# Fitting a minibinder to a HEPN domain protein

How can a binder cover exposed methionines and aromatic rings while satisfying the charged and polar groups among them? That problem is posed by a mostly helical surface on the target, a HEPN domain-containing protein from Thermoprotei.

Target sequence: MSSMSLIEVMQQRSRKFYEYALRALERGDYDMVMFMCEQAAQLRLKALLLRMLGFTPRSHQLRELLGTLLKTIERFGKPELAREVQNFVDEYREDLRALEEAYTGSRYLAGVYEEDASEAVRVVENLFKLIEVIENNVFS

Starting binder, 81 residues with three helices: MPEELSEEEEEEIIFDMKEALAKLSDEDMEKLFESLLNIKDPKKRYSALAKAFKQYNEFIDGLIEEEIEEEEKEEEEEKKE

Structure prediction before any mutation:
């Protein structure tokens, strides 16, 4: 009778947003790709933080959530994982900023091209892989 | 003005998004995303998405806080018993 936990709902919702990003990319709706990728990343990060900490920041900014994740992993005594998170942020800093701007509505995205949208999808895929590594290490 | 969403239409979309996103039904999610794709004015689509997702994530933040508060109250009651 029990339904999914809130963490499981957030994880499943995140994957659905990622799937919809792929469909939007195929359709050429690149502004939709940016929104769907941002939501996939945000929910997945909040689900991980909720699982690790028992709470999550109210921030909706991807780089702030990743900063919190970095500090959390350092407190868990996992310096190699913290380095992987830092490397991810450094590599994708501009893409993360673009996703944050798409989410906040602070920039109109009428000129989003396929290359921008394809990169956003790749960022989310690599984020999901990073999170899976963290989960396997921390919760094995 | 047929290309612009009225305030009532915008509020209905936001409400429908919150309901669909809270459910696990693939059918409701598909209807939601098709509805968003059918908004042809790019400025209006962008505005609706930004408002809906902000409200949705604030709703999720609230659910997280409620769950944490319920767990804290249950732990306090167990300790007093």
């Amino acid at each position: 009778m029990s339904s999914m936990s809130l963490i499981e709902v957030m994880q499943q919702r995140s994957r659905k947003f990622y799937e919809y990003a792929l469909r939007a990319l195929e359709r050429g709706d690149y502004d939709m790709v940016m929104f769907m990728c941002e939501q996939a990343a945000q929910l997945r990060l909040k689900a991980l933080l909720l699982r690790m900490l028992g709470f999550t920041p109210r921030s909706h900014q991807l780089r702030e959530l990743l900063g919190t994740l970095l500090k959390t992993i350092e407190r868990f005594g996992k310096p190699e994982l913290a380095r992987e998170v830092q490397n991810f942020v450094d590599e994708y800093r501009e893409d993360l900023r673009a996703l944050e701007e798409a989410y906040t509505g602070s920039r109109y995205l009428a000129g989003v091209y396929e290359e921008d949208a394809s990169e956003a999808v790749r960022v989310v895929e690599n984020l999901f892989k990073l999170i899976e590594v963290i989960e396997n290490n921390v919760f094995s | 003005m047929p290309e612009e969403l009225s305030e009532e239409e915008e509020e209905e979309i936001i409400f429908d998004m919150k309901e669909a996103l809270a459910k696990l039904s693939d059918e409701d999610m598909e209807k939601l995303f098709e509805s968003l794709l059918n908004i042809k004015d790019p400025k209006k689509r962008y505005s609706a998405l930004a408002k809906a997702f902000k409200q949705y994530n604030e709703f999720i933040d609230g659910l997280i806080e409620e769950e944490i508060e319920e767990e804290e109250k249950e732990e306090e009651e167990e300790k007093k018993e």

Every structure here is predicted, and every outcome is a computed assessment of the interface rather than a measurement. Each trial mutates the reference, meaning the best binder so far.

## Met29→Glu/Leu36→Val

What does Met29→Glu/Leu36→Val do in helix 2? Predicted affinity holds steady, and the reference stays. Met29 lies against target Arg13 and Tyr20, whereas glutamate makes a salt bridge to the first and a hydrogen bond to the second. The shorter Val36 loses target Met32, while binder Glu34 pairs with target Arg27. Polar gains may offset lost packing.

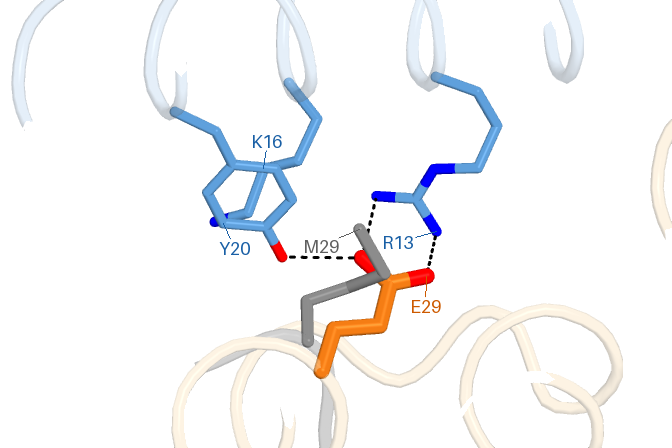
Met29→Glu, with the old side chain gray, the new one orange, and target Arg13, Lys16 and Tyr20 blue. Here and below, any dashes link polar atoms that lie close in one sampled model; the text follows the consensus of the predictions, so the two can differ.

## Leu21→Lys/Lys54→Glu/Ile64→Phe/Glu67→Asp

How does Leu21→Lys/Lys54→Glu/Ile64→Phe/Glu67→Asp fare? Predicted binding is weaker. In the reference, Leu21 touches target Phe17, and Ile64 nestles among target Leu6, Met10, Leu50 and Thr56; the other two positions barely participate. The mutant cannot be placed reliably, so disruption of those hydrophobic contacts is only a possibility.

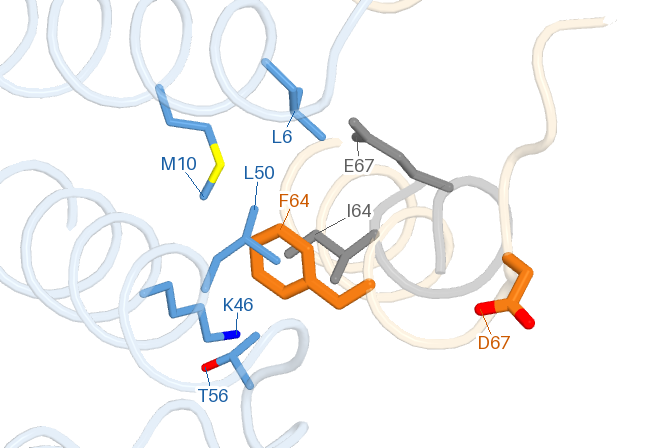
Ile64→Phe/Glu67→Asp with target Leu6, Met10, Leu50 and Thr56.

## Leu21→Arg/Asp61→Val

What follows from Leu21→Arg/Asp61→Val? It is predicted to destabilize the complex, leaving the binding geometry uncertain. Valine cannot reproduce Asp61's salt bridge to target Lys46 or its hydrogen bond to target His60, and arginine puts charge where leucine meets target Phe17. Either could contribute.

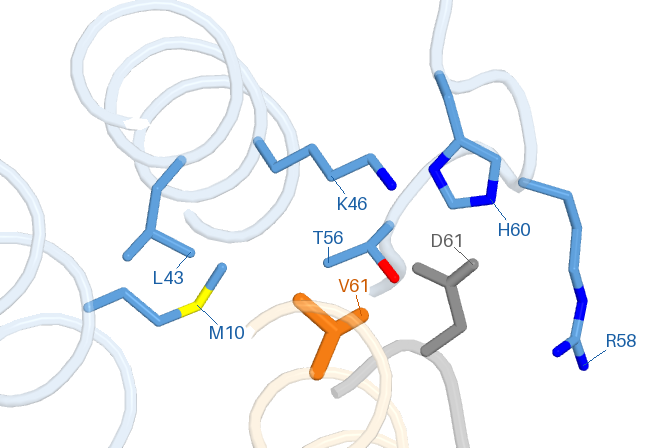
Asp61→Val with target Leu43, Lys46 and His60.

## Leu24→Gly/Ala50→Ile

What about Leu24→Gly/Ala50→Ile? Predicted affinity rises, and this becomes the reference. In the binder's loop, Leu24 rests on target Val9 and Arg13; glycine instead makes a backbone hydrogen bond to that arginine. In helix 3, Ile50 offers target Phe35 more hydrocarbon than alanine does. Loop flexibility or fuller packing may help, although binder Glu30 stops leaning on target Tyr20.

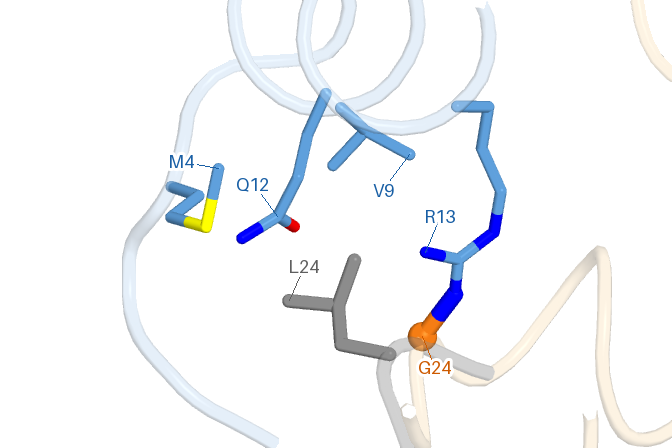
Leu24→Gly with target Val9, Gln12 and Arg13.

## Glu34→Gln/Phe53→Met

Does Glu34→Gln/Phe53→Met shift the balance? Predicted binding is about the same, so neither mutation is kept. Gln34 gives up a salt bridge to target Arg23. Met53 retains target Phe17 and Gln39 but loses the ring's contacts with target Phe35 and Met36, suggesting that these are dispensable here.

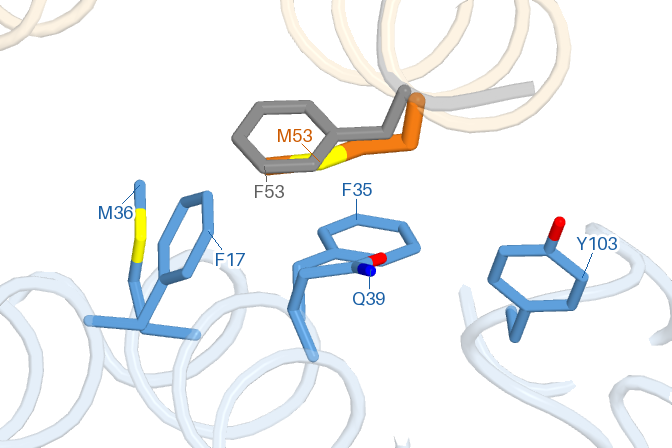
Phe53→Met with target Phe17, Phe35, Met36 and Gln39.

## Leu21→Asn/Tyr56→Glu/Asn57→Glu/Glu58→Gln

Where does Leu21→Asn/Tyr56→Glu/Asn57→Glu/Glu58→Gln lead? Predicted affinity falls. In the reference, Leu21 and Tyr56 cover target Phe17, Tyr56 also meets target Leu43, and Asn57 hydrogen-bonds to target Gln39 and Tyr103. Binder Glu58 is peripheral. Adjacent carboxylates may suit this partly hydrophobic surface poorly, but no dependable structure confirms it.

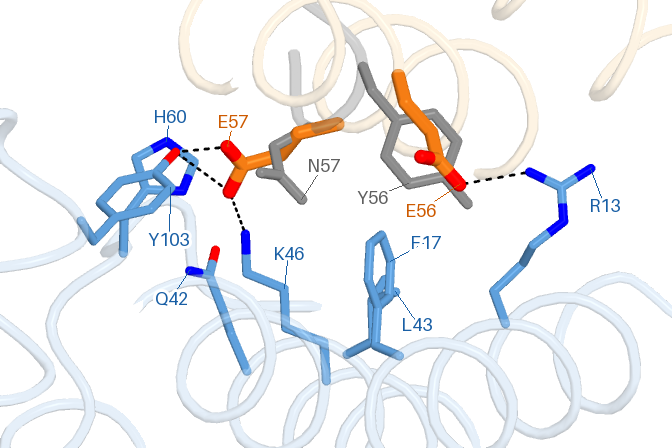
Tyr56→Glu/Asn57→Glu with target Phe17, Leu43, His60 and Tyr103.

## Leu21→Ile/Asp26→Arg

How does the complex respond to Leu21→Ile/Asp26→Arg? Predicted binding weakens, with no trustworthy placement. Besides touching target Phe17, binder Leu21 hydrogen-bonds through its backbone to target Arg13, an arrangement that branched isoleucine might disturb. Asp26 only grazes target Lys16 and Tyr20, but arginine there could repel the lysine.

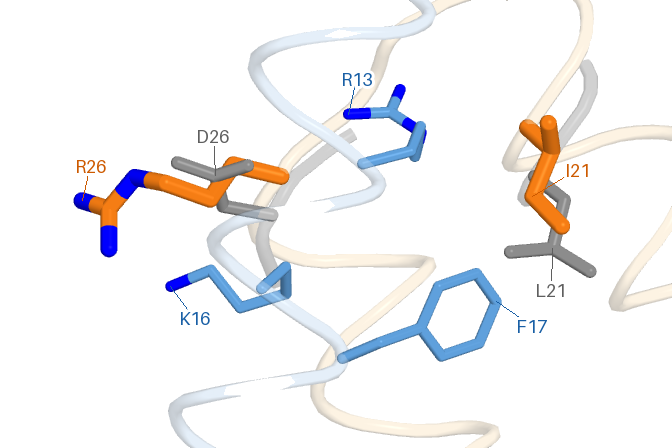
Leu21→Ile/Asp26→Arg with target Arg13, Lys16 and Phe17.

## Asn57→Val/Glu65→Phe

What does Asn57→Val/Glu65→Phe do in helix 3? The pair is predicted to destabilize the complex. Val57 touches target Gln42 and His60 but forfeits asparagine's hydrogen bonds to target Gln39 and Tyr103. Phe65 hardly reaches target Arg58, glutamate's salt-bridge partner. The added hydrocarbon apparently fails to repay these polar losses.

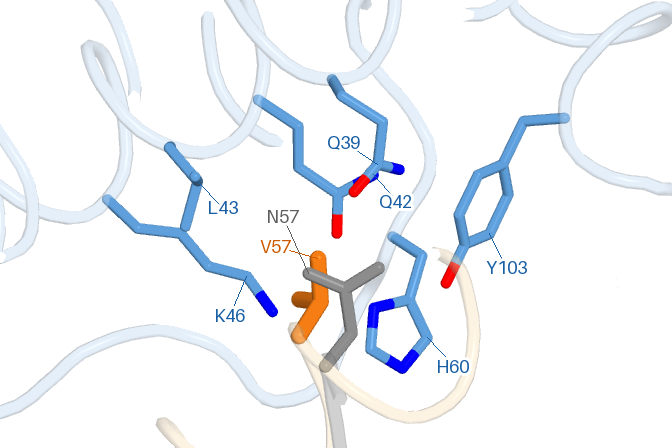
Asn57→Val with target Gln39, Gln42, His60 and Tyr103.

## Arg45→Lys/Asn57→Tyr

And Arg45→Lys/Asn57→Tyr? Predicted affinity is essentially unchanged, and the reference stands. Lys45 keeps the salt bridge to target Asp29 but not to Asp31. Tyr57 still hydrogen-bonds to target Gln39 and spreads over target Gln42, Leu43, Lys46 and His60, while binder Asp61 loses its bonds to the last two. Gains and losses plausibly cancel.

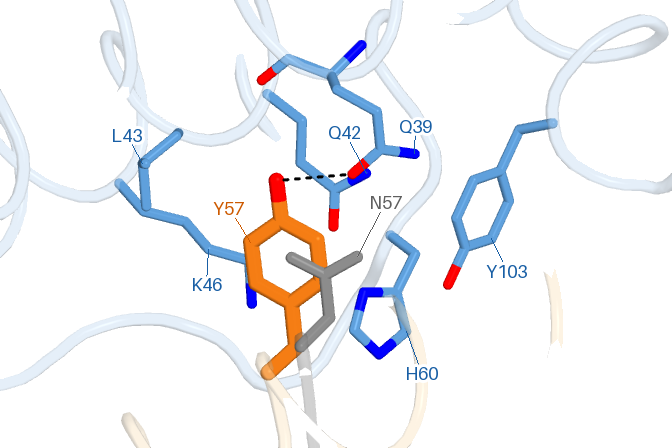
Asn57→Tyr with target Gln39, Gln42, Lys46 and His60.

## Gly24→Thr/Pro42→Gln/Leu49→Val/Tyr56→Gln

What comes of Gly24→Thr/Pro42→Gln/Leu49→Val/Tyr56→Gln? Predicted binding is weaker, and the binder's position is unresolved. In the reference, Leu49 covers target Met32 and Phe35, and Tyr56 covers target Phe17 and Leu43. Smaller replacements may expose both patches, and threonine may constrain the loop beside target Arg13. Binder Pro42 has little contact to lose.

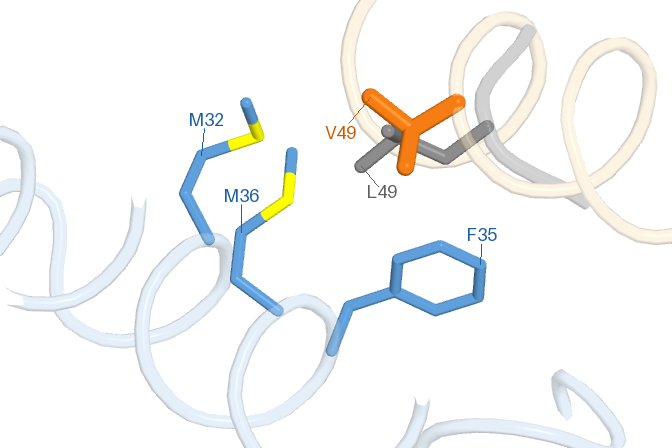
Leu49→Val with target Met32, Phe35 and Met36.

## Leu49→Phe/Phe53→Tyr

How does Leu49→Phe/Phe53→Tyr compare? Predicted affinity drops. Phe49 keeps target Phe35 but trades target Met32 for Met36. Tyr53 leaves phenylalanine's hydrophobic partners and hydrogen-bonds to target Glu38, Gln39 and Gln42, while binder Asn57 loses its bond to target Gln39. The new bonds may not repay the cost of shedding water and rearranging the packing.

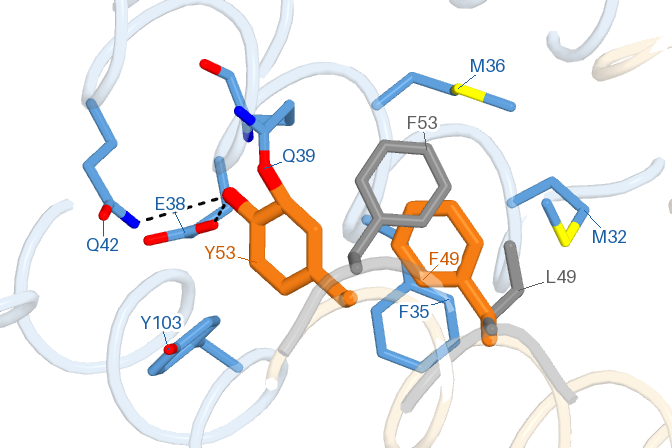
Leu49→Phe/Phe53→Tyr with target Met32, Phe35, Glu38 and Gln39.

## Gly24→Ile/Glu65→Tyr

What happens with Gly24→Ile/Glu65→Tyr? The complex is predicted to be less stable. Ile24 keeps the backbone bond to target Arg13 and reaches target Val9, but binder Leu21 loses its own bond to that arginine. Tyr65 lies against target Arg58 without pairing with its charge. Either loss could outweigh the added contacts.

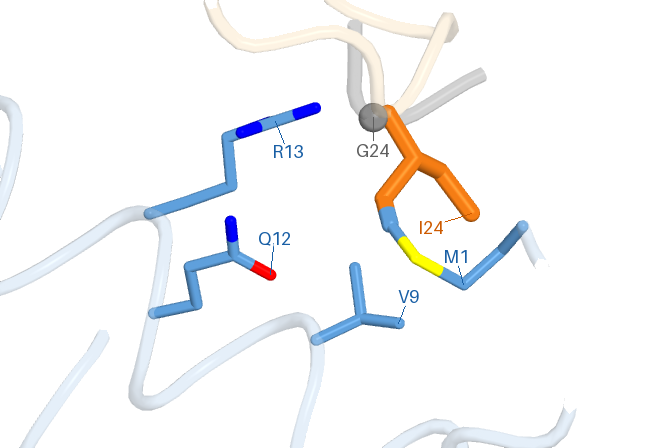
Gly24→Ile with target Val9, Gln12 and Arg13.

## Ile50→Glu/Lys54→Gly

What is the effect of Ile50→Glu/Lys54→Gly? Predicted binding hardly moves, and the reference remains. Glu50 only brushes target Phe35, against which isoleucine packs, and Gly54 loses a marginal contact with target Tyr103. This tolerance hints that Ile50's packing is not essential.

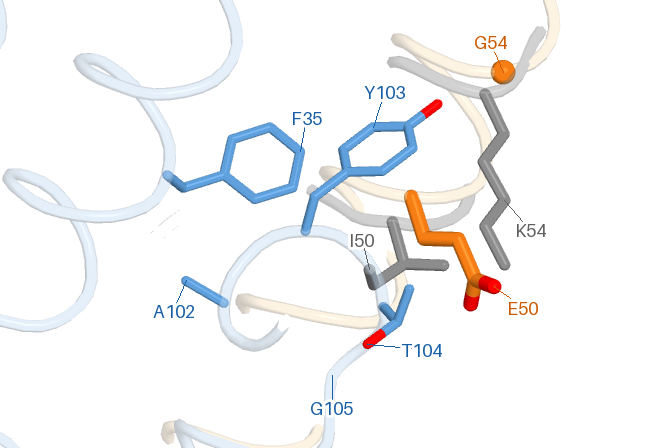
Ile50→Glu/Lys54→Gly with target Phe35, Tyr103 and Gly105.

## Asp26→Gly/Lys43→Leu/Leu49→Lys/Glu65→Trp

How does Asp26→Gly/Lys43→Leu/Leu49→Lys/Glu65→Trp turn out? Predicted affinity falls sharply, and no reliable arrangement emerges. Lys49 could bury a charge against target Met32 and Phe35, and Trp65 cannot form the salt bridge to target Arg58. Glycine might also loosen binder helix 2, and replacing Lys43 might alter its contact with target Tyr108.

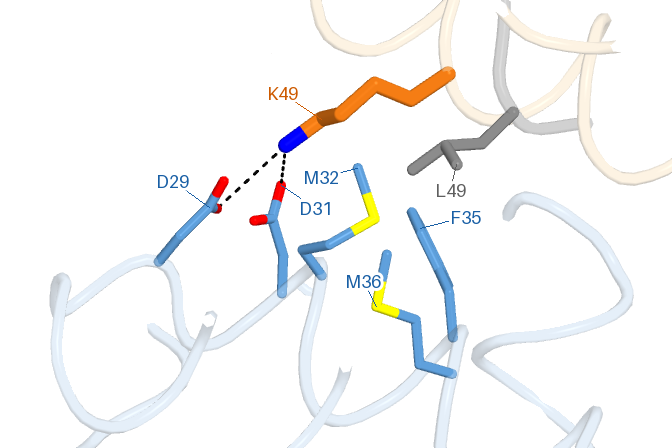
Leu49→Lys with target Met32, Phe35 and Met36.

## Tyr46→Arg/Glu67→Val

What does Tyr46→Arg/Glu67→Val bring? It is predicted to stabilize the complex and becomes the reference. Tyr46 hydrogen-bonds to the target backbone at Ala102 and Gly105; arginine bonds to the backbone of target Arg107 and lies against target Phe35. Val67 exchanges glutamate's contact with target Leu6 for target Met1, Ser2 and Ser3, and binder Glu71 gains a hydrogen bond to the Ser3 backbone. Either end of helix 3 could explain the gain.

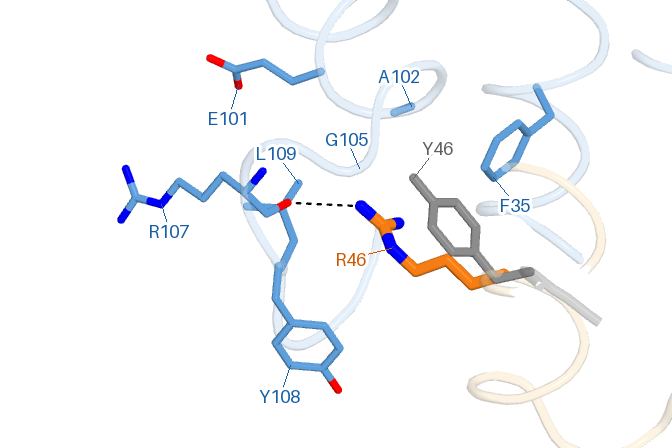
Tyr46→Arg with target Phe35, Ala102, Gly105 and Arg107.

## Lys23→Glu/Pro42→Lys/Phe53→Gly/Glu81→Gln

Where does Lys23→Glu/Pro42→Lys/Phe53→Gly/Glu81→Gln lead? Predicted binding is stronger, and all four mutations enter the reference. Unlike proline, Lys42 forms a salt bridge to target Asp29, while Glu23 and Gln81 make no lasting contact. Gly53 surrenders nearly all the ring's packing against target Phe17, Phe35, Met36, Gln39 and Tyr103. Elsewhere, binder Glu30, Arg46 and Asn57 gain contacts with target Tyr20, Tyr108 and Gln42, respectively. These may compensate, though the contacts do not fully explain the result.

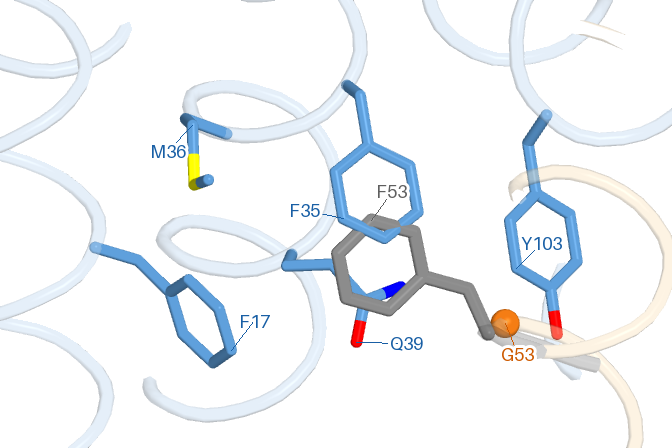
Phe53→Gly with target Phe17, Phe35, Met36 and Tyr103.

## Leu21→Met/Leu37→Lys/Leu49→Asn/Ile68→Leu

What about Leu21→Met/Leu37→Lys/Leu49→Asn/Ile68→Leu? Predicted binding is far weaker, so the reference stays. Met21 preserves the backbone bond to target Arg13, and Leu68 still meets target Leu50 and Phe55. Likelier causes are Lys37, which brings like charge to target Arg27 where leucine packs, and polar Asn49, which loses target Met32. Binder Lys42 also loses its salt bridge.

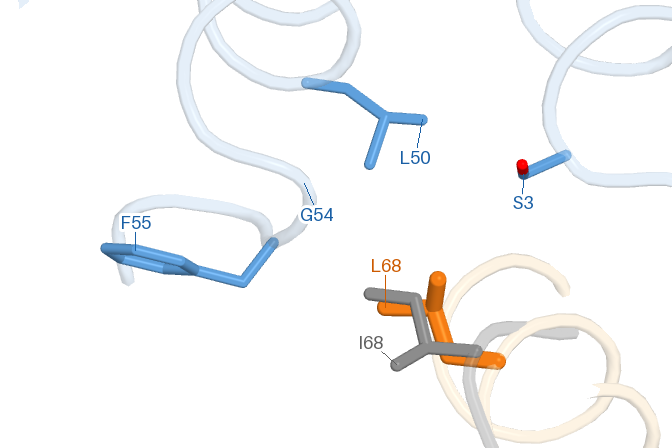
Ile68→Leu with target Leu50 and Phe55.

## The resulting design

The best design carries Lys23→Glu/Leu24→Gly/Pro42→Lys/Tyr46→Arg/Ala50→Ile/Phe53→Gly/Glu67→Val/Glu81→Gln, and its predicted binding is far stronger than the starting binder's, with a confidently modelled interface.

Final sequence: MPEELSEEEEEEIIFDMKEALAEGSDEDMEKLFESLLNIKDKKKRRSALIKAGKQYNEFIDGLIEEVIEEEEKEEEEEKKQ

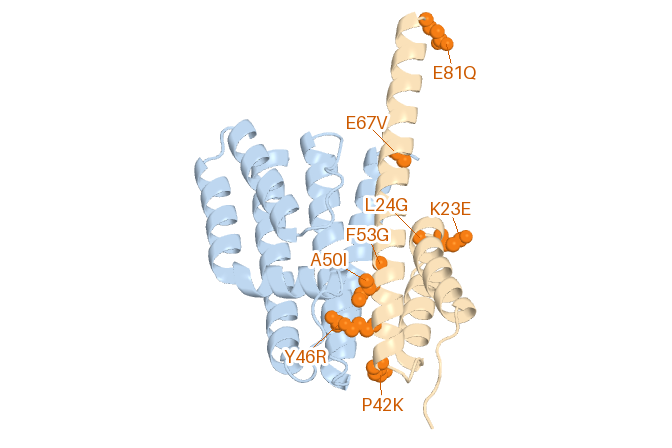
The final complex, with the target pale blue, the binder pale orange and side chains that differ from the start as orange spheres.

## What this target wants

Because mutations always come in groups, single-position preferences are inferences. The predictions favor hydrophobic cover: binder Met29 and Phe33 around target Tyr20, Leu49 on target Met32 and Phe35, Tyr56 on target Phe17, and Ile64, Val67 and Ile68 across the target's amino terminus and Leu50.

They also favor matched polar partners: binder Lys42 and Arg45 near target Asp29 and Asp31, Glu65 beside target Arg58, Arg46 reaching the backbone of target Arg107, and a hydrogen-bonding side chain at position 57 for target Gln39. Glycine appears to suit binder position 24, while positions 50 and 53 need not be large and hydrophobic.

The predictions disfavor every combination that replaces binder Leu21, Leu49, Tyr56 or Glu65. Above all, they argue against a polar or charged residue at binder position 49, a feature of both of the steepest losses, and they suggest keeping positive charge away from target Arg27.